The target is a DUF7260 domain-containing protein from Halococcus.

Target sequence: MTVETHIRQAIDRVHEEQAAIDGKQAAYRRFVTGVEGVAVETPTGQRGGLRTGPAATVAASSSGGSNSRQQVRERFAETVRPHSTADVDDPETLLETIGVELSEQVAMALAPQNMTGFTANLKQGVLSEAAQRRHELRAMERALDREEASLVAANDAIDELLAWIVDANETALTDCGFEVLRARHERLDGFHDRCGTIAHERQSLLHATTSVDAQVGITQQELVNCLYDGFPVAYPVLSTIVRVKQICDECQRAIRAHLVRRV

Starting binder: MPPSRLDRFVLLYKAYERNGGTGEASPFFERFRRVRERKAAIDERFKDPGDWLFVLAEALAEEEDPDVAASLIRLLRSLASR

Folding the sequences together gives this model.
């Protein structure tokens, strides 16, 4: 007897997402550290921003702000952007990615054509938006950890139930005494109760108020629906429980039918 | 290593909502909207906050195998009778 489940597939998908979220968190840490090292510009009128040679070019770049904003854009491109999009068909520009990840206001302020310098306010705005993203990623990490734990617990319990059923079915009903068959039927009643418990615990997770809702703006249930997009079933745990209960019912009916014939 | 699908979806969904929910070209946004509509309809009908009924009803609505669907209906009735 083989029950095809999608719980292992769901665990694999959660592990993939956990790795991607971890990588993005590390990327944001590197981005924040890089931005903290970028010099804030003070309003100075050194040479009116004219470029008259190598020394003047360095001075103008240091005081003009275009170099600092370029450094921020470059650090974002090196750290965060590879973790934001990998679409091979992607028409998204670097500034569009910054806008999606941080904010449209920050993206416009960092644009090369913007003549505003890299002020203390802009630097704080970049760091503030990055800090918000890090909080959101941590909330997603915690939600993924909870989802993984729920899937693993359900998978282990279901594997136990199925292993027992497979082992029991290797002995023909005609080779089992009455008390053995009665004990099996009673054990299968217990499996129905365990399936109900697993379903209830799963529901409690999906409907729990969590930091994902408050910090990311989606419910835990919506997060889970996104995770399993493209799966053959929308609810890998619940659909498996339905199949296990069917198998338990079939086994119990076979036992009862056999016991009636034995009399 | 591919980027997070979850984080990318959330960022784009937030942008979609900020734009008033227009431009529904993305299959992800359409499916996501359908799930929200079903959840709202179930919540209105079932007021129990510990509602395994919601998840069972969503599973039933998406199930195409008639034998699995019949089993989901029986399970839903058994749990709802409590």
């Amino acid at each position: 007897m083989t029950v095809e489940t999608h719980i292992r597939q769901a665990i694999d998908r959660v592990h993939e997402e956990q790795a991607a979220i971890d990588g993005k968190q590390a990327a944001y840490r590197r981005f924040v550290t890089g931005v903290e090292g970028v010099a804030v510009e003070t309003p100075t009128g050194q040479r009116g921003g004219l470029r008259t040679g190598p020394a003047a070019t360095v001075a103008a770049s240091s005081s003009g702000g275009s170099n600092s904003r370029q450094q921020v854009r470059e650090r974002f491109a090196e750290t965060v952007r590879p973790h934001s999009t990998a679409d091979v068909d992607d028409p998204e520009t670097l500034l569009e990615t910054i806008g999606v990840e941080l904010s449209e206001q920050v993206a416009m302020a960092l644009a090369p054509q913007n003549m505003t310098g890299f002020t203390a306010n802009l630097k704080q705005g970049v760091l503030s938006e990055a800090a918000q993203r890090r909080h959101e990623l941590r909330a997603m990490e915690r939600a993924l950890d909870r989802e993984e734990a729920s899937l693993v617990a359900a998978n282990d319990a279901i594997d136990e139930l199925l292993a027992w059923i497979v082992d029991a079915n290797e002995t023909a009903l005609t080779d089992c005494g009455f008390e053995v068959l009665r004990a099996r039927h009673e054990r299968l009643d217990g499996f129905h109760d365990r399936c109900g418990t697993i379903a209830h615990e799963r529901q409690s997770l999906l409907h729990a108020t969590t930091s994902v809702d408050a910090q990311v703006g989606i419910t835990q249930q919506e997060l889970v629906n996104c995770l399993y997009d493209g799966f053959p079933v929308a609810y890998p745990v619940l659909s498996t429980i339905v199949r296990v209960k069917q198998i338990c019912d079939e086994c119990q009916r076979a036992i009862r039918a056999h016991l009636v014939r034995r009399v | 290593m591919p980027p997070s699908r979850l984080d990318r979806f959330v960022l784009l969904y937030k942008a979609y909502e900020r734009n008033g929910g227009t431009g529904e070209a993305s299959p992800f946004f359409e499916r996501f909207r359908r799930v929200r509509e079903r959840k709202a309809a179930i919540d209105e009908r079932f007021k129990d906050p510990g509602d395994w009924l919601f998840v069972l009803a969503e599973a039933l609505a998406e199930e195409e195998d008639p034998d699995v669907a019949a089993s989901l209906i029986r399970l839903l009735r058994s749990l709802a009778s409590r």

All structures and outcomes here are model predictions, so experiments might show different effects on binding.

## Design 1

Problem: With the starting binder as the baseline, what does L11F do in its first helix?

Solution: It ranks lower and is dropped. Binder L11 rests against target V100, E101 and R133, whereas the variant has no reliable docking position. The rigid ring may be too bulky for a spot that accommodates leucine.

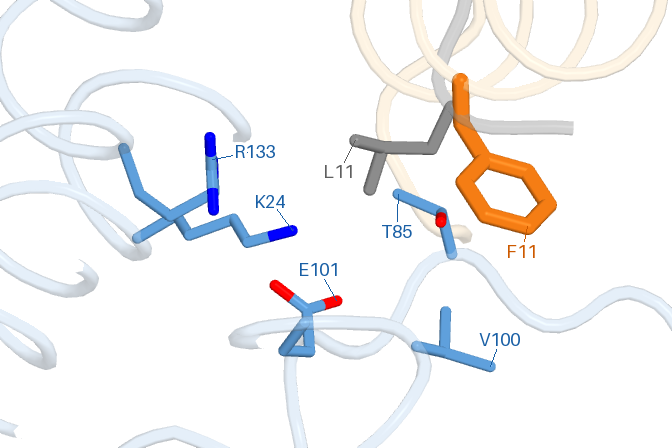
L11F near target V100, E101 and R133, with the old side chain gray, the new one orange and target residues blue. The close-ups each come from a single predicted structure, whose polar contacts are dashed; the text goes by what most predictions agree on, which may be fewer bonds.

## Design 2

Problem: How does K39L+V55T, in binder helices 2 and 3, compare with the start?

Solution: The pair is a predicted loss, so the baseline stays. Binder K39 only grazes target H207 and Q221, while V55 packs against target Q203, Y235 and L238. The variant cannot be placed with confidence, and neither mutation can be singled out.

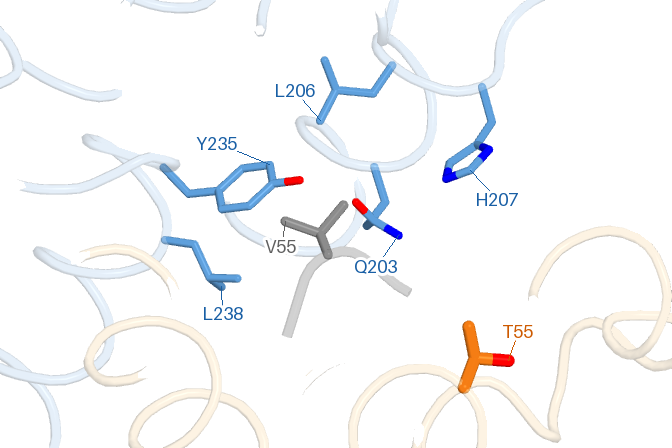
V55T overlaid on the earlier pose, near target Q203, Y235 and L238.

## Design 3

Problem: What follows from L6F, early in binder helix 1?

Solution: This design ranks lower and is set aside. Binder L6 nestles among target M140, L223 and C226, and its backbone hydrogen-bonds to target E17. With phenylalanine, the model finds no dependable pose. The pocket is largely hydrophobic, so the likely trouble is the ring's size or shape.

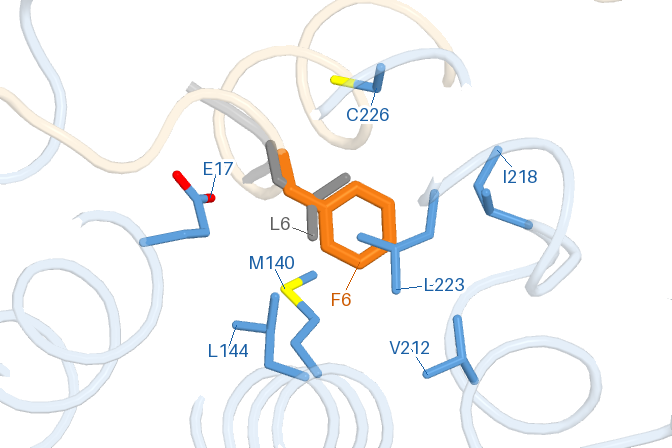
L6F among target E17, M140, L223 and C226.

## Design 4

Problem: How does the binder fare with V35R+V55T, in helices 2 and 3?

Solution: A predicted gain makes this the baseline. Binder V35 hardly reaches target N225, but the longer arginine packs against it. T55 keeps valine's contact with target Y235, gives up L238, and hydrogen-bonds to target Q203 and Q221. A hydroxyl plausibly suits these polar neighbors, though the mutations share the credit. Design 2 also contains V55T, so its effect evidently depends on, or is outweighed by, its partner.

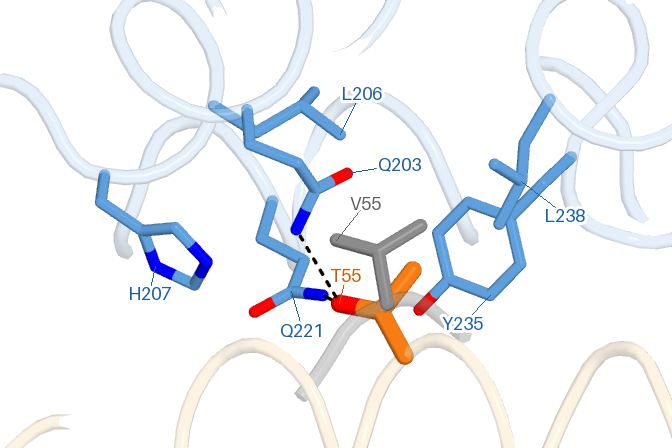
V55T beside target Q203, Q221, Y235 and L238.

## Design 5

Problem: Does L6I, which moves a side-chain branch closer to the binder's backbone, matter?

Solution: It ranks higher and is carried forward. Isoleucine retains the backbone bond to target E17 and the packing on L144 and L223, while trading target C226 for M140 and L227. Together with L6F, this suggests a pocket that distinguishes shapes and prefers a compact aliphatic group.

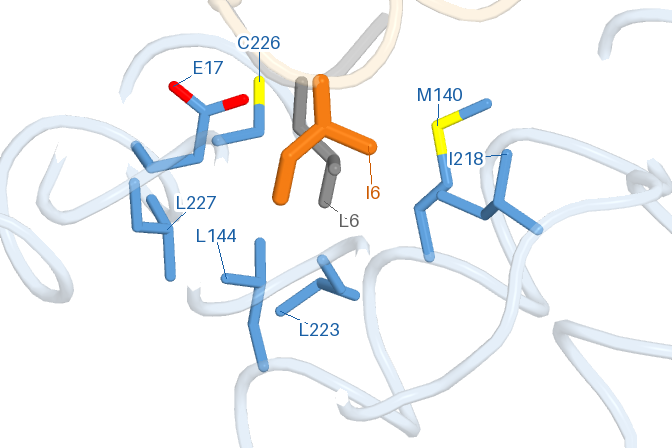
L6I among target M140, L144, L223, C226 and L227.

## Design 6

Problem: What happens when F32V+L72G shrinks side chains in binder helices 2 and 4?

Solution: The result is a predicted loss, and both are discarded. Binder F32 spans target N225, C226 and D229, but valine reaches only C226. Glycine, with no side chain, loses L72's contact with target V242 and may also loosen the helix. The binder shifts position, and either mutation could be responsible.

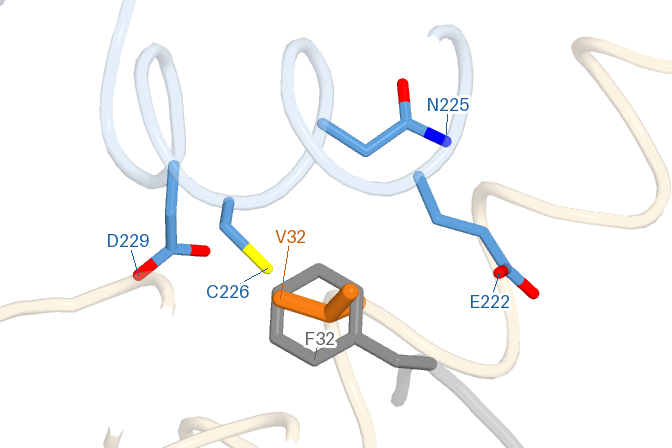
F32V facing target N225, C226 and D229.

## Design 7

Problem: What is the effect of D51G, in the loop before binder helix 3?

Solution: The design ranks higher and becomes the baseline. Aspartate leans on target H207. With glycine there, the backbones of binder G50 and G51 both hydrogen-bond to target Q203. Glycine's small size and flexibility probably let the loop settle against the target, even though binder T55 loses a bond to H207.

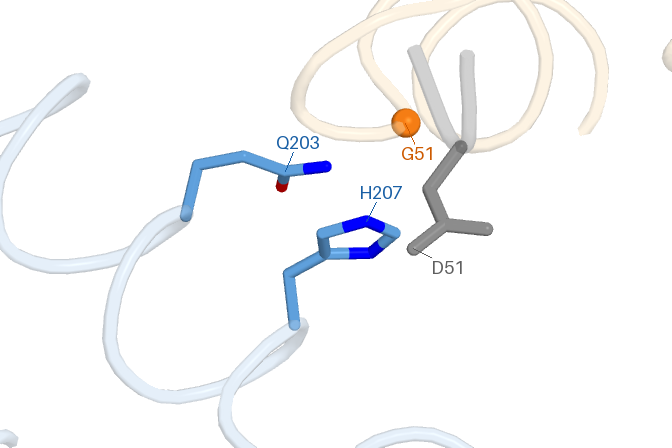
D51G next to target Q203 and H207.

## Design 8

Problem: Where does K14V+E58K, altering charges in binder helices 1 and 3, rank?

Solution: It ranks far lower and is rejected. Binder K14 forms a salt bridge with target E136, while valine merely brushes target D213 and V216. Binder E58 hydrogen-bonds to target Y235, while lysine finds no lasting partner. Losing both polar links probably explains the large predicted loss, but their shares are unknown.

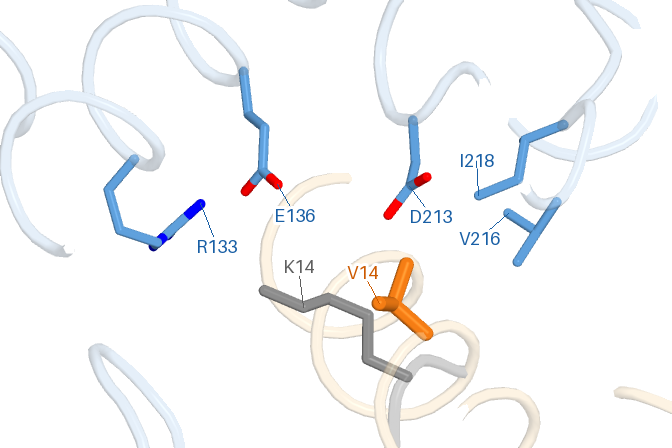
K14V near target R133, E136, D213 and V216.

## Design 9

Problem: What comes of T22K+R31K, in a binder loop and helix 2?

Solution: The ranking is about level, and the baseline stands. Binder position 22 has no stable target contact with either residue. K31 preserves arginine's salt bridge to target D229, suggesting that either positive side chain can serve.

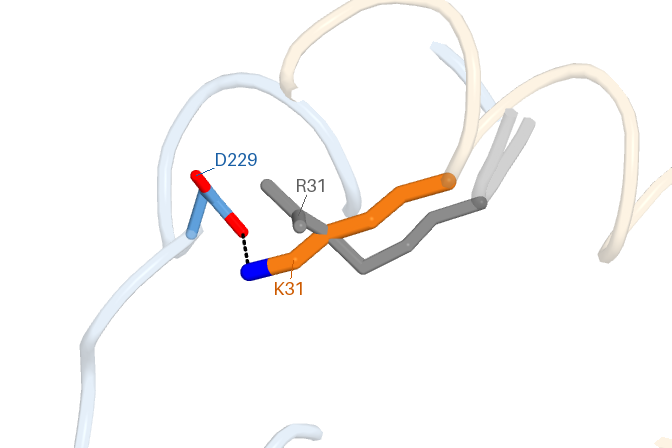
R31K opposite target D229.

## Design 10

Problem: How does R31K+W52Y, in binder helices 2 and 3, perform?

Solution: There is no clear predicted change, so neither mutation is kept. Binder K31 again pairs with target D229. Binder W52 covers target A199, H200 and Q203, whereas the smaller tyrosine touches only Q203. The extra reach of tryptophan seems dispensable in this combination.

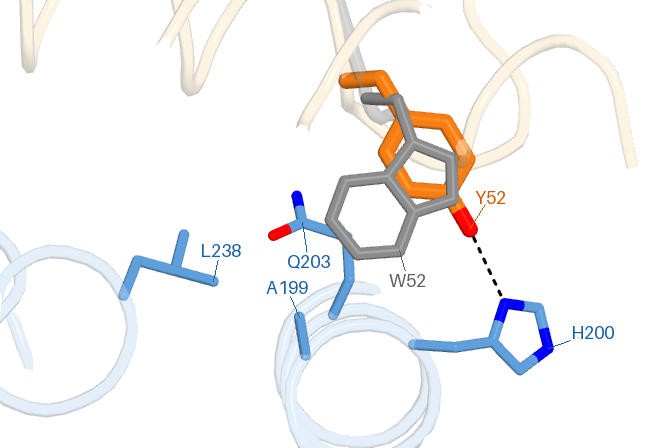
W52Y alongside target A199, H200 and Q203.

## Design 11

Problem: What does P3A+G50S do in the binder's loops?

Solution: It roughly ties with the baseline and is not adopted. Binder P3 touches target S84, while alanine touches A86. At binder position 50, the backbone hydrogen bond moves from target Q203 to H207. Helix 1 loses its backbone bonds to target E17, but binder R8 gains a bond to target S84, so the changes may offset one another.

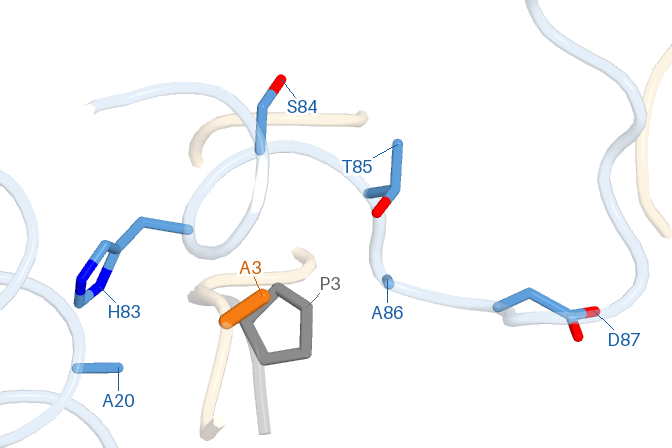
P3A near target S84, T85 and A86.

## Design 12

Problem: How does S71L, in binder helix 4, affect the ranking?

Solution: The ranking holds about steady, and serine stays. Binder S71 only skims target V242 and Q246, while the larger leucine packs against both. More contact does not necessarily bring a predicted gain.

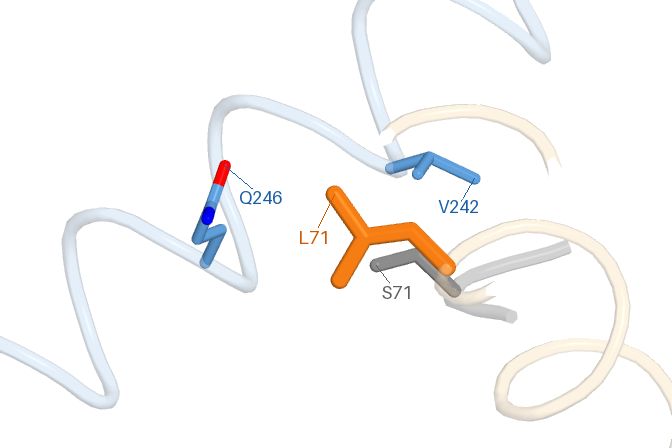
S71L beside target V242 and Q246.

## Design 13

Problem: What does Y13W+S71D, in binder helices 1 and 4, yield?

Solution: It ranks about the same, leaving the baseline in place. Binder Y13 lies against target V216 and I218, but the bulkier tryptophan makes only glancing contact with I218. D71 replaces serine's faint touch with a hydrogen bond to target Q246. These effects may cancel, or both may be minor.

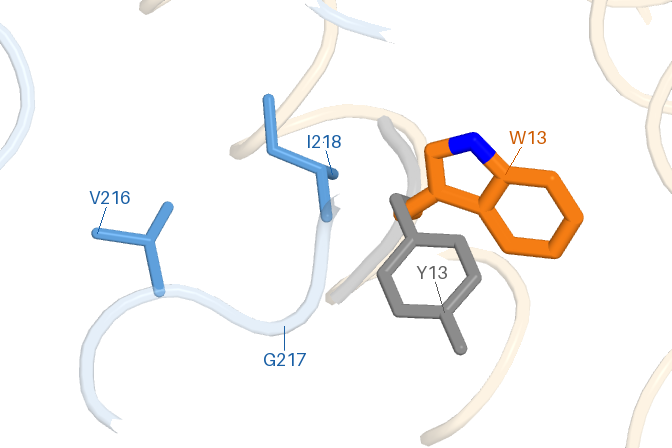
Y13W near target V216 and I218.

## Design 14

Problem: How does S26D+F32M, in binder helix 2 and the loop before it, compare?

Solution: The pair brings a predicted gain and becomes the baseline. Neither serine nor aspartate at binder position 26 holds a target contact. In the preceding baseline, binder F32 packs on target E222, while M32 lies across target N225, C226 and D229. A long, flexible side chain may follow this surface well. However, phenylalanine reaches those residues in other designs, and D26 could act indirectly, so neither mutation earns sole credit.

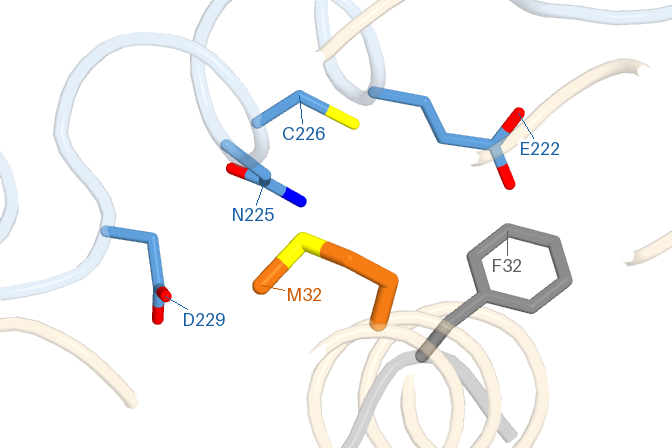
F32M facing target E222, N225, C226 and D229.

## Design 15

Problem: What is the result of W52F, in binder helix 3?

Solution: The predicted outcome is essentially unchanged, and tryptophan stays. Binder W52 touches target H200 and Q203, while phenylalanine keeps only Q203. As with tyrosine, a smaller ring appears sufficient.

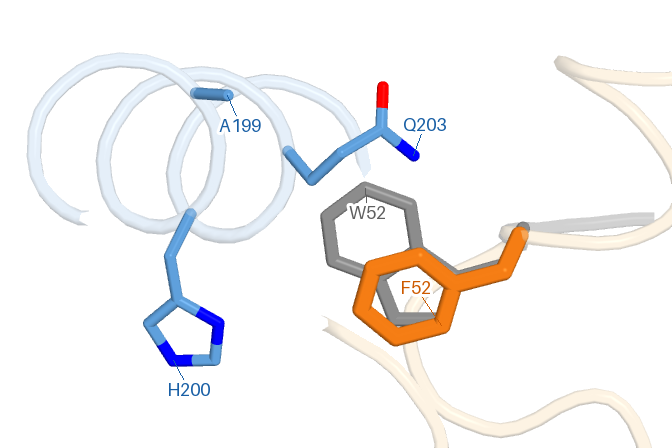
W52F alongside target H200 and Q203.

## What the predictions favor

The best binder is design 14, which carries L6I+S26D+F32M+V35R+D51G+V55T and ranks far higher than the start, with a confidently predicted interface.

Final binder: MPPSRIDRFVLLYKAYERNGGTGEADPFFERMRRRRERKAAIDERFKDPGGWLFTLAEALAEEEDPDVAASLIRLLRSLASR

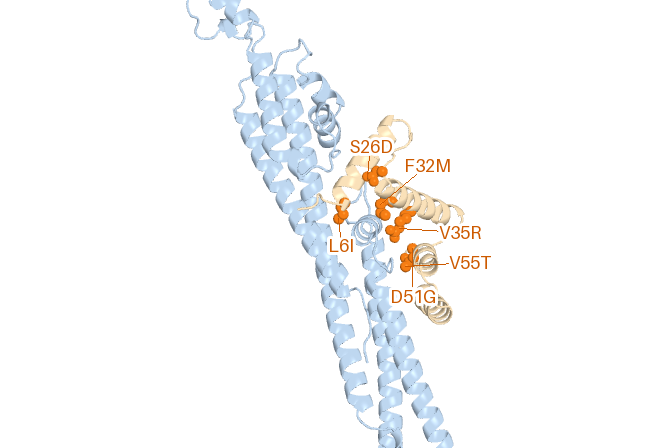
The final complex, with the target pale blue, the binder pale orange and side chains that differ from the start as orange spheres.

The predictions favor aliphatic side chains on binder helix 1: isoleucine at position 6, against target M140, L144, L223 and L227, and leucine at 11, against target V100, E101 and R133. Nearby, binder D7 forms salt bridges with target K24 and R133, and binder K14 with target E136.

On helix 2, they favor a positive charge at 31 for target D229, along with M32 and R35 reaching target N225. Target Q203 and Y235 appear to suit polar partners: the backbone of binder G51 and the hydroxyl of T55 for Q203, and binder E58 for Y235. Support for M32, R35 and T55 comes only from paired mutations. Binder position 52 tolerates each aromatic ring tried, and extra contact at 71 brings no evident benefit.

The predictions argue against phenylalanine at binder positions 6 or 11, shrinking 32 and 72 together, combining K39L with V55T, and above all giving up K14 and E58 together.